The target is a dissimilatory sulphite reductase D domain-containing protein from Nitrospirota, represented by this sequence: MEKEEVKKKIYELVEKSTGKKKLKSSDIQKTVSADAGISRDEVKDALRDLVDEGKLIYTYFGGSFVEIPPQQ

The starting binder is an antibody Fv: VH: EVQLQQSGAELVKPGASVKLSCTASGFTFTSKESHWVKQRPEQGLEWIGRIDLEDGDTRYDPKFQGKATITADTSSNSAYLQVSSLTSEDTAVYYCARRTYYGLGMGYWGQGTSVTVSS VL: DIQMTQTTSSLSASLGDRVTISCRASQDVDDDLNWYQQKPDGTVKLLIYYADRLFSGVPSRFSGSGSGTDYSLTISNLEQEDVATYFCQQFYSGPVTFGGGTKLEIK

In silico complex, binder last:
């Protein structure tokens, strides 16, 4: 699976969960790896790219959770 | 460049309270979180808590719950730490820090404020 | 709470050396592990974030490695300005916690 497709699945999961459930990086890895049939390391690598690109961020709520950045 | 400027050194009596400030300046970019860290003499770094600058939500290490109060004034780009019921164990340097743009590390640190509690 | 352990509290090395500082978490922190430098004057700076990412402006002789519970900071080609105390820190879960620090001296 191409990395851009993995990134899309990650972003859509976080978007779908916004306002409902906070997701740790491990939650994202488990869910997307199972859904896409790829390794958790591949998901983790794609997630790191999304954060580096500024499309997702980590926010502290008693641990780090992945969120869509607030609008500036 | 982002700079965090902390208020000056404090000499205070046991039982009193102190309120420390941390003001950010530099190129504008949004950091969601302002953190406070304590370091007693010859000791390591100890996290006190943080405030989310977007909505004012605060989180503390349980050891500081009721002892420390973190507030912010976003109009002045300032965060504050109040430490109450001071004892000798509160003698420390207090740092403010902001998370990086991506929210992974504390990328920006103030110079520290020395608080000395003496009788 | 996640305990961060730096078993070496101090070490002494020579200019030009390669040194490695270790950090162990009491549970998996999923690479959410950062390294800080505290100079003798108290100045604190971020060096490495997310286990192995170099923060902006940090010399490339600093590098991070590790995963799970075991992480390392490596300083290559040691310089006098590297005299400092180095702390690991996790954001992954619970209260934010730091390692106890490793003081680096030049002999």
């Amino acid at each position: 699976m191409e990395k851009e497709e993995v990134k899309k699945k990650i972003y859509e999961l976080v978007e779908k969960s916004t306002g409902k459930k906070k997701l740790k990086s491990s939650d994202i890895q488990k869910t997307v790896s199972a859904d896409a049939g790829i390794s958790r390391d591949e998901v983790k690598d794609a997630l790191r790219d999304l954060v580096d690109e500024g499309k997702l961020i980590y926010t502290y709520f008693g641990g780090s959770f992945v969120e869509i950045p607030p609008q500036q | 460049e982002v700079q965090l400027q902390q208020s000056g050194a404090e000499l205070v009596k046991p039982g009193a309270s102190v309120k420390l400030s941390c003001t950010a300046s530099g190129f504008t970019f949004t950091s969601k979180e302002s953190h406070w860290v304590k370091q007693r003499p010859e000791q390591g770094l100890e996290w006190i808590g943080r405030i989310d600058l977007e909505d004012g939500d605060t989180r503390y290490d349980p050891k500081f719950q009721g002892k420390a109060t973190i507030t912010a004034d976003t109009s002045s780009n300032s965060a504050y730490l109040q430490v109450s019921s001071l004892t000798s164990e509160d003698t420390a340097v207090y740092y403010c820090a902001r998370r990086t743009y991506y929210g992974l590390g504390m990328g920006y640190w103030g110079q520290g404020t020395s608080v000395t509690v003496s009788s | 709470d996640i305990q961060m352990t730096q078993t070496t509290s101090s070490l002494s090395a020579s200019l030009g050396d390669r040194v490695t500082i270790s950090c162990r978490a009491s549970q998996d922190v999923d690479d959410d592990l950062n390294w800080y430098q505290q100079k003798p004057d108290g100045t604190v700076k971020l060096l490495i974030y997310y286990a192995d990412r170099l923060f902006s402006g940090v010399p490339s002789r600093f590098s991070g490695s590790g995963s799970g519970t075991d992480y390392s900071l490596t300083i290559s080609n040691l310089e006098q300005e590297d005299v400092a105390t180095y702390f690991c820190q996790q954001f992954y879960s619970g209260p934010v916690t730091f390692g106890g620090g490793t003081k680096l001296e030049i002999k």

The site spans target helices bearing Ser25, Ser26, Lys44, Arg48, Val51 and Asp52, strands bearing Tyr58, Tyr60 and Ser64, and loop residues including Lys24, Phe61 and Gly62. Binder residues carry the prefix H: or L: for the heavy or light chain, and target residues carry none. Numbering is sequential along each chain. All structures and binding effects described here, however plausible, are computed rather than measured.

The first candidate combines H:Y102R, L:D30Q and L:F91E. Initially, H:Tyr102 lies against Val51, Asp52 and Gly54, L:Asp30 bonds to Ser25 and Gln29 and pairs with Lys44, and L:Phe91 touches Tyr60. In this variant, predicted recognition of the target is better, and it becomes the parent sequence, on which subsequent replacements are made. H:Arg102 hydrogen-bonds to the backbone of Val51 and Asp52, L:Gln30 keeps only Gln29, and L:Glu91 leaves Tyr60 but retains backbone bonds to Ser64. Arginine may suit the carbonyls of this helix, though its contribution is not isolated.

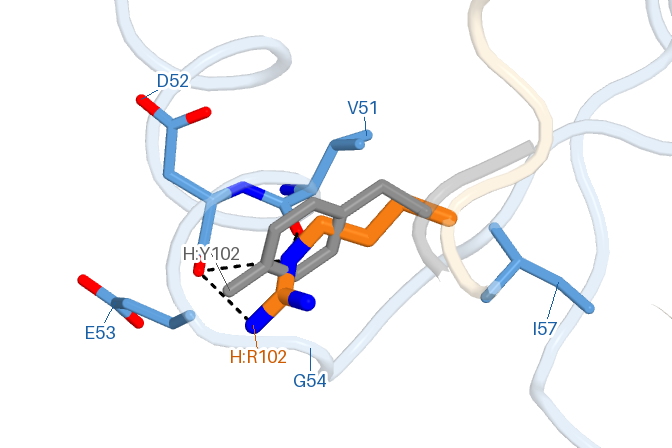
H:Y102R near Val51, Asp52 and Gly54, with the old side chain gray, the new one orange and target residues blue. In every panel, a dashed line is a polar contact in that particular model; the text counts only contacts that most of the models share.

The next candidate carries H:G103K and L:R53Y. H:Gly103 grazes Tyr58, while L:Arg53 rests against Arg48 and forms a salt bridge with the target's Asp52. Modelled engagement is greatly reduced relative to the parent sequence. H:Lys103 takes over the salt bridge and L:Tyr53 stays against Arg48, but H:Arg102 loses Val51 and its bond to Asp52. A side chain at H:103 may displace its neighbour.

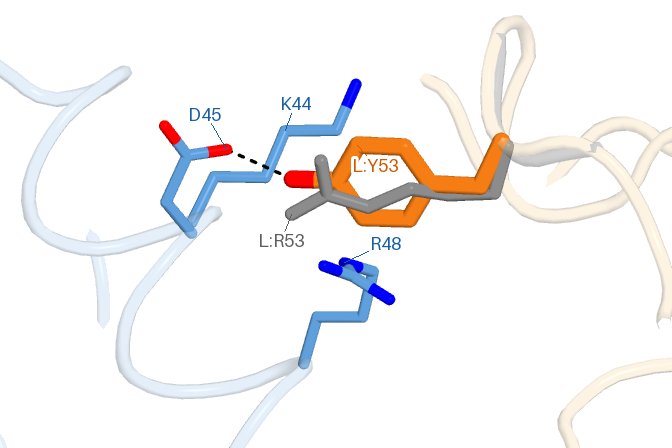
L:R53Y near Lys44, Asp45 and Arg48, with the old binder superimposed on the new pose.

H:R50K and H:R99G replace an arginine that lies against Tyr60 and bonds to its backbone, and another that skims Tyr58, Thr59, Tyr60 and Ser64. Their predicted effect is to weaken binding severely. No reliable pose emerges, so contacts cannot explain the loss, although lysine may be a poor substitute for the flat guanidinium group beside Tyr60.

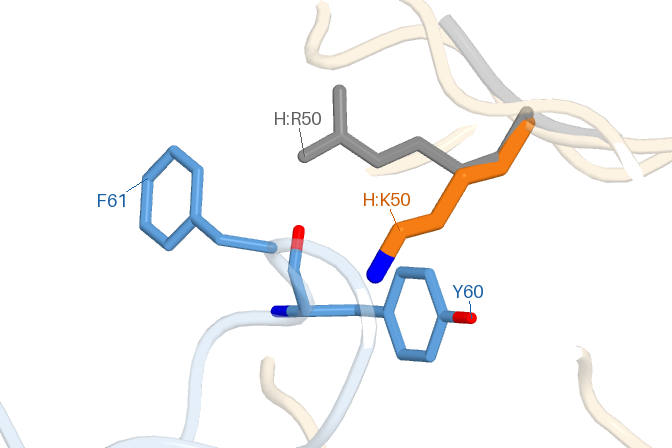
H:R50K beside Tyr60 and Phe61, with the variant superimposed on the earlier pose.

H:R59Y alters a residue resting on Tyr60 and Phe61, and L:D31N alters one salt-bridged to Lys44 and Arg48. Applied to the parent sequence, the pair is expected to disfavor binding strongly. H:Tyr59 contacts Phe61 and Gly62 but not Tyr60, and L:Asn31 scarcely reaches Lys44. Both the lost packing and the missing charge opposite a basic helix could contribute.

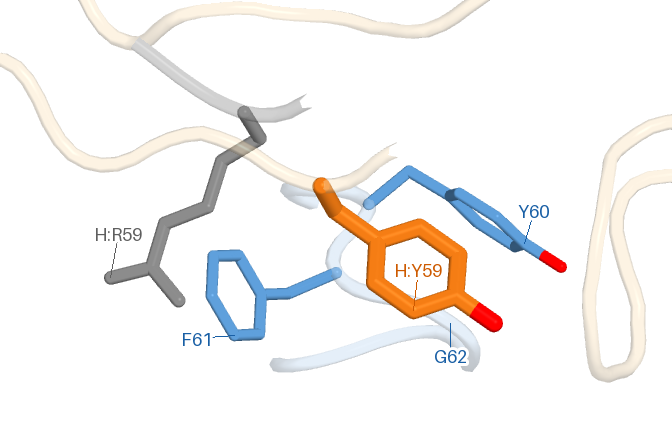
H:R59Y beside Tyr60, Phe61 and Gly62.

Here H:G103H and L:E91G are examined, at the glycine near Tyr58 and the glutamate whose backbone binds Ser64. Computed binding is much diminished. L:Gly91 preserves the Ser64 bonds, but H:His103 finds no stable partner, and H:Arg102 loses Val51 and its backbone pairing with Tyr58. Distortion of the heavy-chain loop is again a plausible cause.

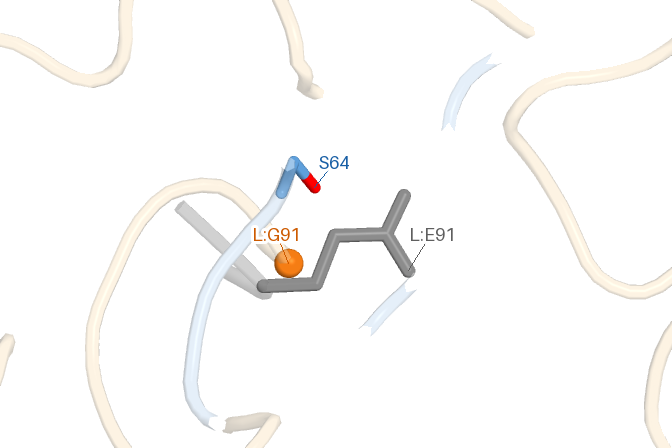
L:E91G beside Ser64.

Another candidate joins H:E54K with L:G94Y. H:Glu54 has no persistent contact in the parent sequence, whereas the L:Gly94 backbone bonds to Tyr60 and Gly62. By the model's reckoning, this variant is a far weaker binder. H:Lys54 remains unengaged and L:Tyr94 merely leans on Gly62. The pose shifts, separating H:Trp47 from Tyr60 and breaking the bonds that H:Glu33 and H:Arg50 make to it. This close backbone approach probably leaves little room for a side chain.

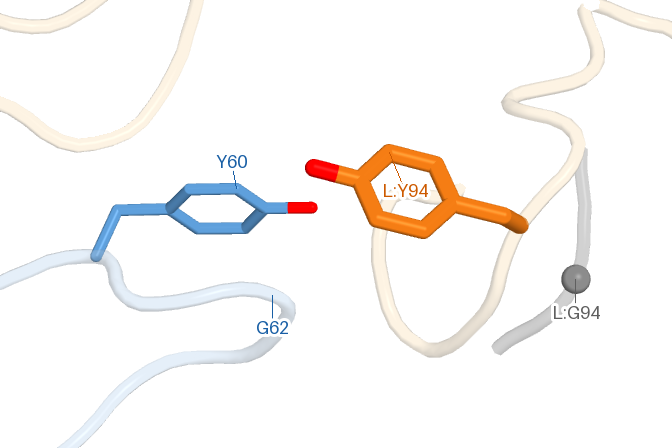
L:G94Y near Tyr60 and Gly62, with the old binder superimposed on the new pose.

L:Y92I and L:G94N change the same glycine together with a tyrosine that lies along Lys24 and hydrogen-bonds to Lys24, Ser26 and Ser64. In this variant, predicted recognition is far poorer. The complex cannot be placed with confidence. Isoleucine lacks the ring and hydroxyl, and asparagine may crowd the target's loop, but these effects cannot be separated.

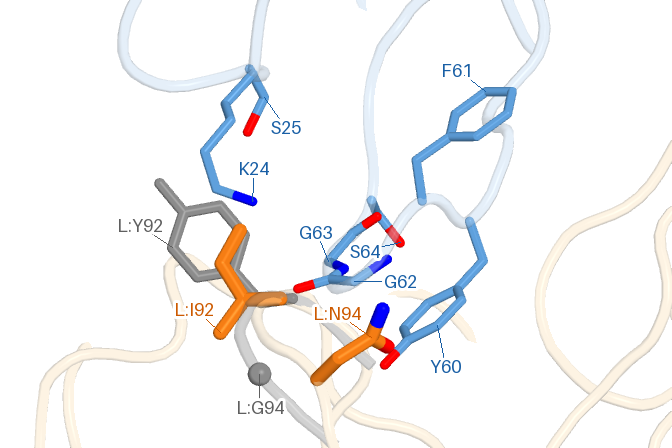
L:Y92I and L:G94N near Lys24, Tyr60, Gly62 and Ser64, overlaid on the earlier pose.

H:L104A shortens a leucine that contacts Tyr58, while L:E91F restores the original residue opposite Ser64. Modelled engagement is reduced relative to the parent sequence. L:Phe91 regains Tyr60 and keeps the backbone bonds, but H:Ala104 makes no lasting contact. The recovered packing apparently does not offset the loss of the leucine, the glutamate or both.

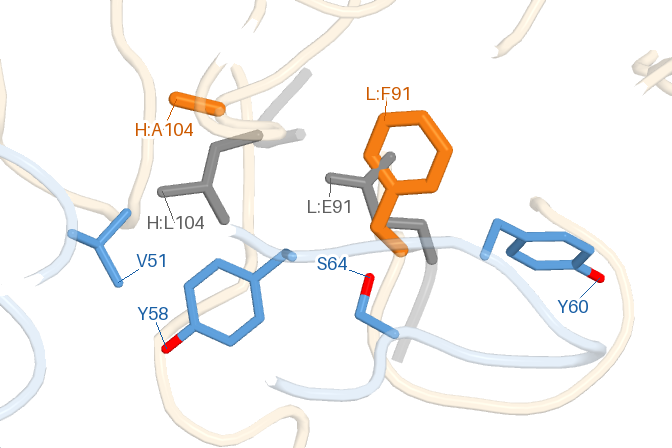
L:E91F and H:L104A with Val51, Tyr58, Tyr60 and Ser64.

The same positions receive H:L104S and L:E91N, joined by L:S93R at a serine that brushes Lys24, Gly62 and Gly63. What these replacements do to predicted binding is weaken it sharply. No dependable structure results. On chemical grounds, serine would withdraw hydrophobic cover from Tyr58, and arginine would bring a like charge toward Lys24.

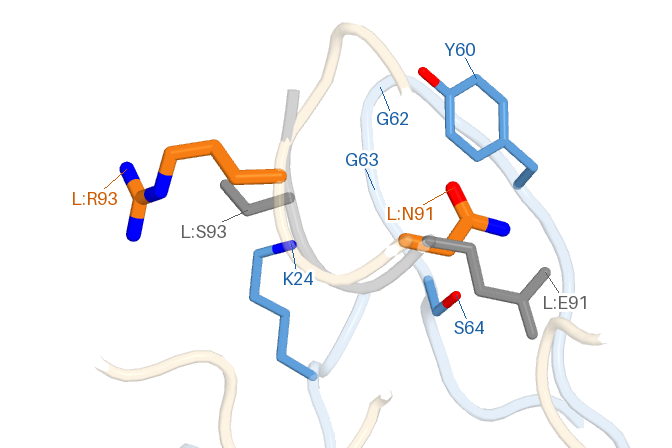
L:E91N and L:S93R near Lys24, Tyr60, Gly62 and Ser64.

H:E33V and L:S93A pair a change at that serine with one at a glutamate that touches Tyr60 and bonds to its backbone. Applied to the parent sequence, they heavily disfavor computed binding. The pose is unresolved, but valine's side chain cannot hydrogen-bond, so a looser hold on Tyr60 is one possible explanation.

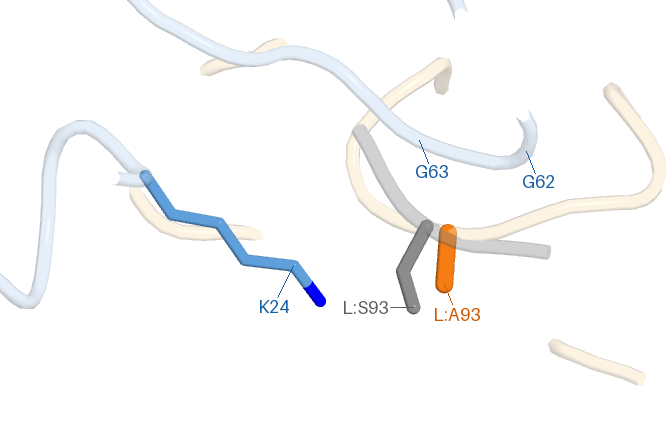
L:S93A near Lys24, Gly62 and Gly63.

Next, H:G103R is examined with the reversions L:Q30D and L:E91F, at residues that respectively graze Tyr58, bond to Gln29 and bond to Ser64. Predicted binding is diminished. The reverted residues recover their original contacts, yet H:Arg103 only skims Val51 and Asp52, and H:Arg102 loses its bonds to them. The pattern again suggests that H:103 accommodates side chains poorly.

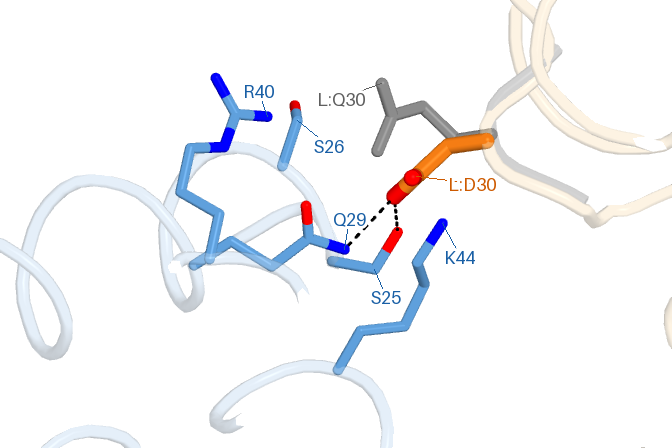
L:Q30D among Ser25, Gln29, Arg40 and Lys44.

A further candidate carries H:R50E, L:S93P and L:V96I. H:Arg50 and L:Val96 both flank Tyr60, and L:Ser93 sits loosely by Lys24. The model rates it a much weaker binder than the parent sequence and settles on no trustworthy pose. Reversed charge and added bulk around Tyr60, or proline's constraint on a loop that binds through its backbone, could each be responsible.

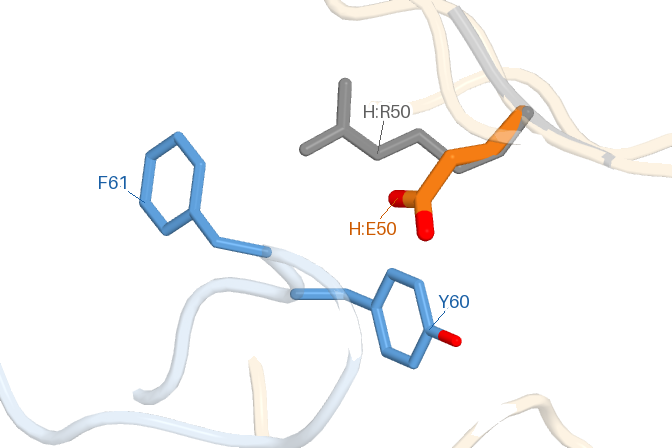
H:R50E beside Tyr60 and Phe61, overlaid on the earlier pose.

H:L104I and L:S93D replace the leucine on Tyr58 and the serine near Lys24. In this variant, predicted recognition is better, and it becomes the parent sequence. H:Ile104 maintains the Tyr58 contact, while L:Asp93 forms a salt bridge with Lys24. The new charge pair is an attractive explanation, although the branched isoleucine may also help.

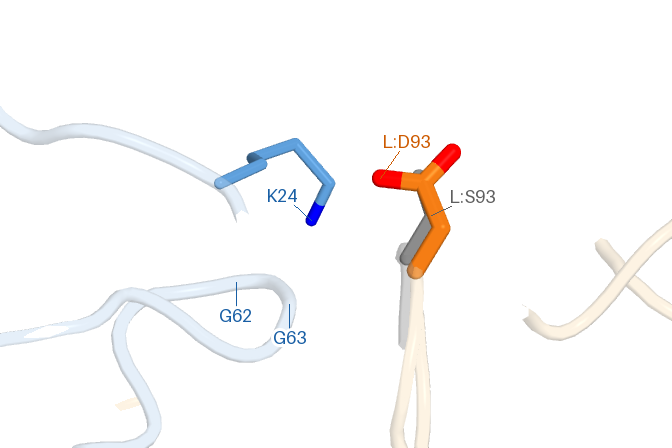
L:S93D near Lys24, Gly62 and Gly63.

H:Y101R and L:P95S affect residues in only marginal contact with Ile57 and Tyr60, respectively. Modelled engagement falls far below that of the parent sequence, and no convincing pose is found. The original contacts do not account for this result, though the proline may help shape its loop.

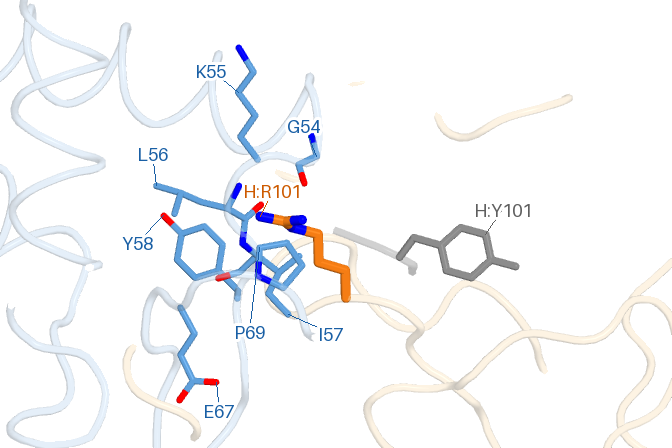
H:Y101R near Lys55, Ile57 and Glu67, overlaid on the earlier pose.

H:D57N, L:D52G and L:P95E are then combined. H:Asp57 touches Phe61, L:Asp52 pairs with Arg48, and L:Pro95 lies at the edge of Tyr60. Their expected effect is to weaken binding greatly. With the structure uncertain, removal of the partner for Arg48 and loss of the proline are only possible causes.

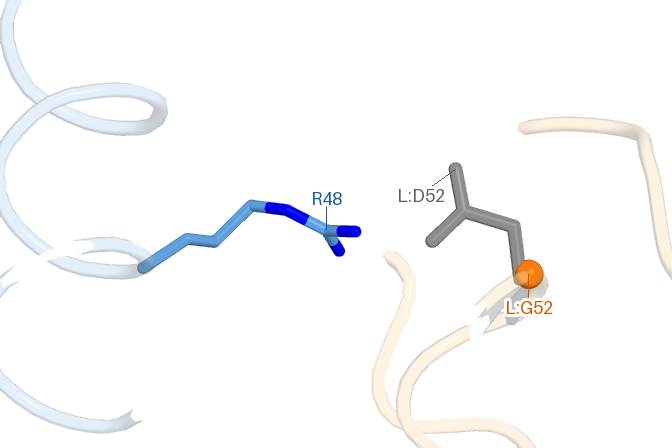
L:D52G beside Arg48, overlaid on the earlier pose.

H:G103H, at the glycine near Tyr58, now accompanies L:Y92W, at the tyrosine engaging Lys24, Ser26 and Ser64. Applied to the parent sequence, the pair strongly disfavors predicted binding. L:Trp92 keeps the backbone bonds but touches Ser26 without hydrogen-bonding to it. H:His103 again lacks a steady partner, H:Arg102 loses Val51, and H:Glu33 no longer packs against Tyr60. Either the missing hydroxyl or the disturbed heavy-chain loop may be costly.

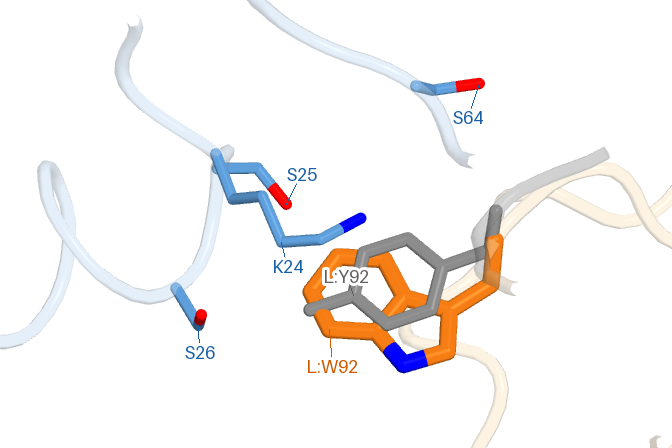
L:Y92W among Lys24, Ser25, Ser26 and Ser64.

Here L:D32I and L:Y50D are examined. L:Asp32 hydrogen-bonds to Ser64, and L:Tyr50 packs against and bonds to both Arg48 and Tyr58. Computed binding is enhanced, and both replacements are retained. L:Asp50 gives up Tyr58 but adds a salt bridge to its backbone bond with Arg48, while L:Asp31 relinquishes that arginine. L:Ile32 makes only glancing contact with Ser25, Tyr58 and Ser64. A better-placed acid beside Arg48 may explain the gain, as may relief from the cost of desolvating L:Asp32.

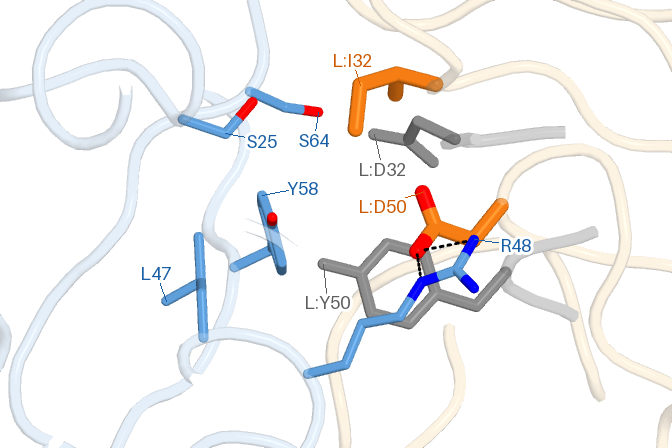
L:Y50D and L:D32I near Ser25, Arg48, Tyr58 and Ser64.

This candidate is the best overall and is predicted to bind far better than the starting Fv. It carries H:Y102R, H:L104I, L:D30Q, L:D32I, L:Y50D, L:F91E and L:S93D.

Its sequence is: VH: EVQLQQSGAELVKPGASVKLSCTASGFTFTSKESHWVKQRPEQGLEWIGRIDLEDGDTRYDPKFQGKATITADTSSNSAYLQVSSLTSEDTAVYYCARRTYRGIGMGYWGQGTSVTVSS VL: DIQMTQTTSSLSASLGDRVTISCRASQDVQDILNWYQQKPDGTVKLLIYDADRLFSGVPSRFSGSGSGTDYSLTISNLEQEDVATYFCQQEYDGPVTFGGGTKLEIK

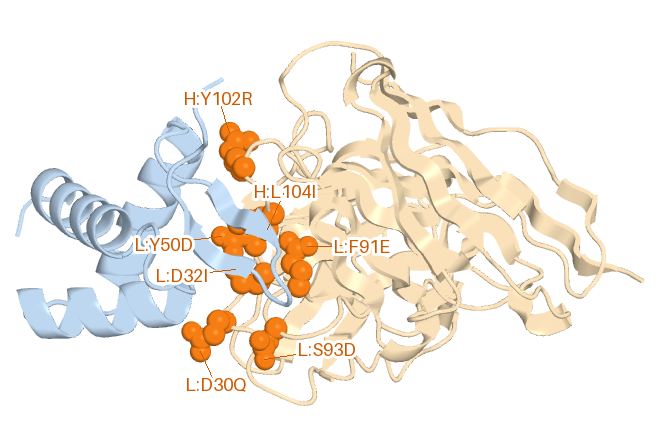
The final complex, with the target pale blue, the binder pale orange and side chains that differ from the start as orange spheres.

The predictions favor a binder that encloses Tyr60 and meets the adjoining loop and strand backbone to backbone. H:Glu33 and H:Arg50 supply hydrogen bonds to the Tyr60 backbone, with H:Trp47, H:Arg59 and L:Val96 packed around the residue. The main chain of L:Glu91, L:Tyr92 and L:Gly94 holds Ser64 and Gly62, with tyrosine preferred at L:92, where it also bonds to Ser26, and glycine at L:94. Tyr58 appears best served by a sizeable aliphatic side chain at H:104.

Around this core, the predictions favor complementary charges: acids at L:93 for Lys24, at L:31 for Lys44 and at L:50 and L:52 for Arg48, and arginine at L:53 for the target's Asp52. H:Arg102 belongs to a favorable combination, but is not among the firm contacts of the final interface. The predictions argue against side chains at H:103 or L:94, replacement of H:Arg50 or L:Pro95, small residues at H:104, and removal of the acids at L:31 and L:52. Because every candidate combines replacements, each of these preferences is an inference from groups of changes.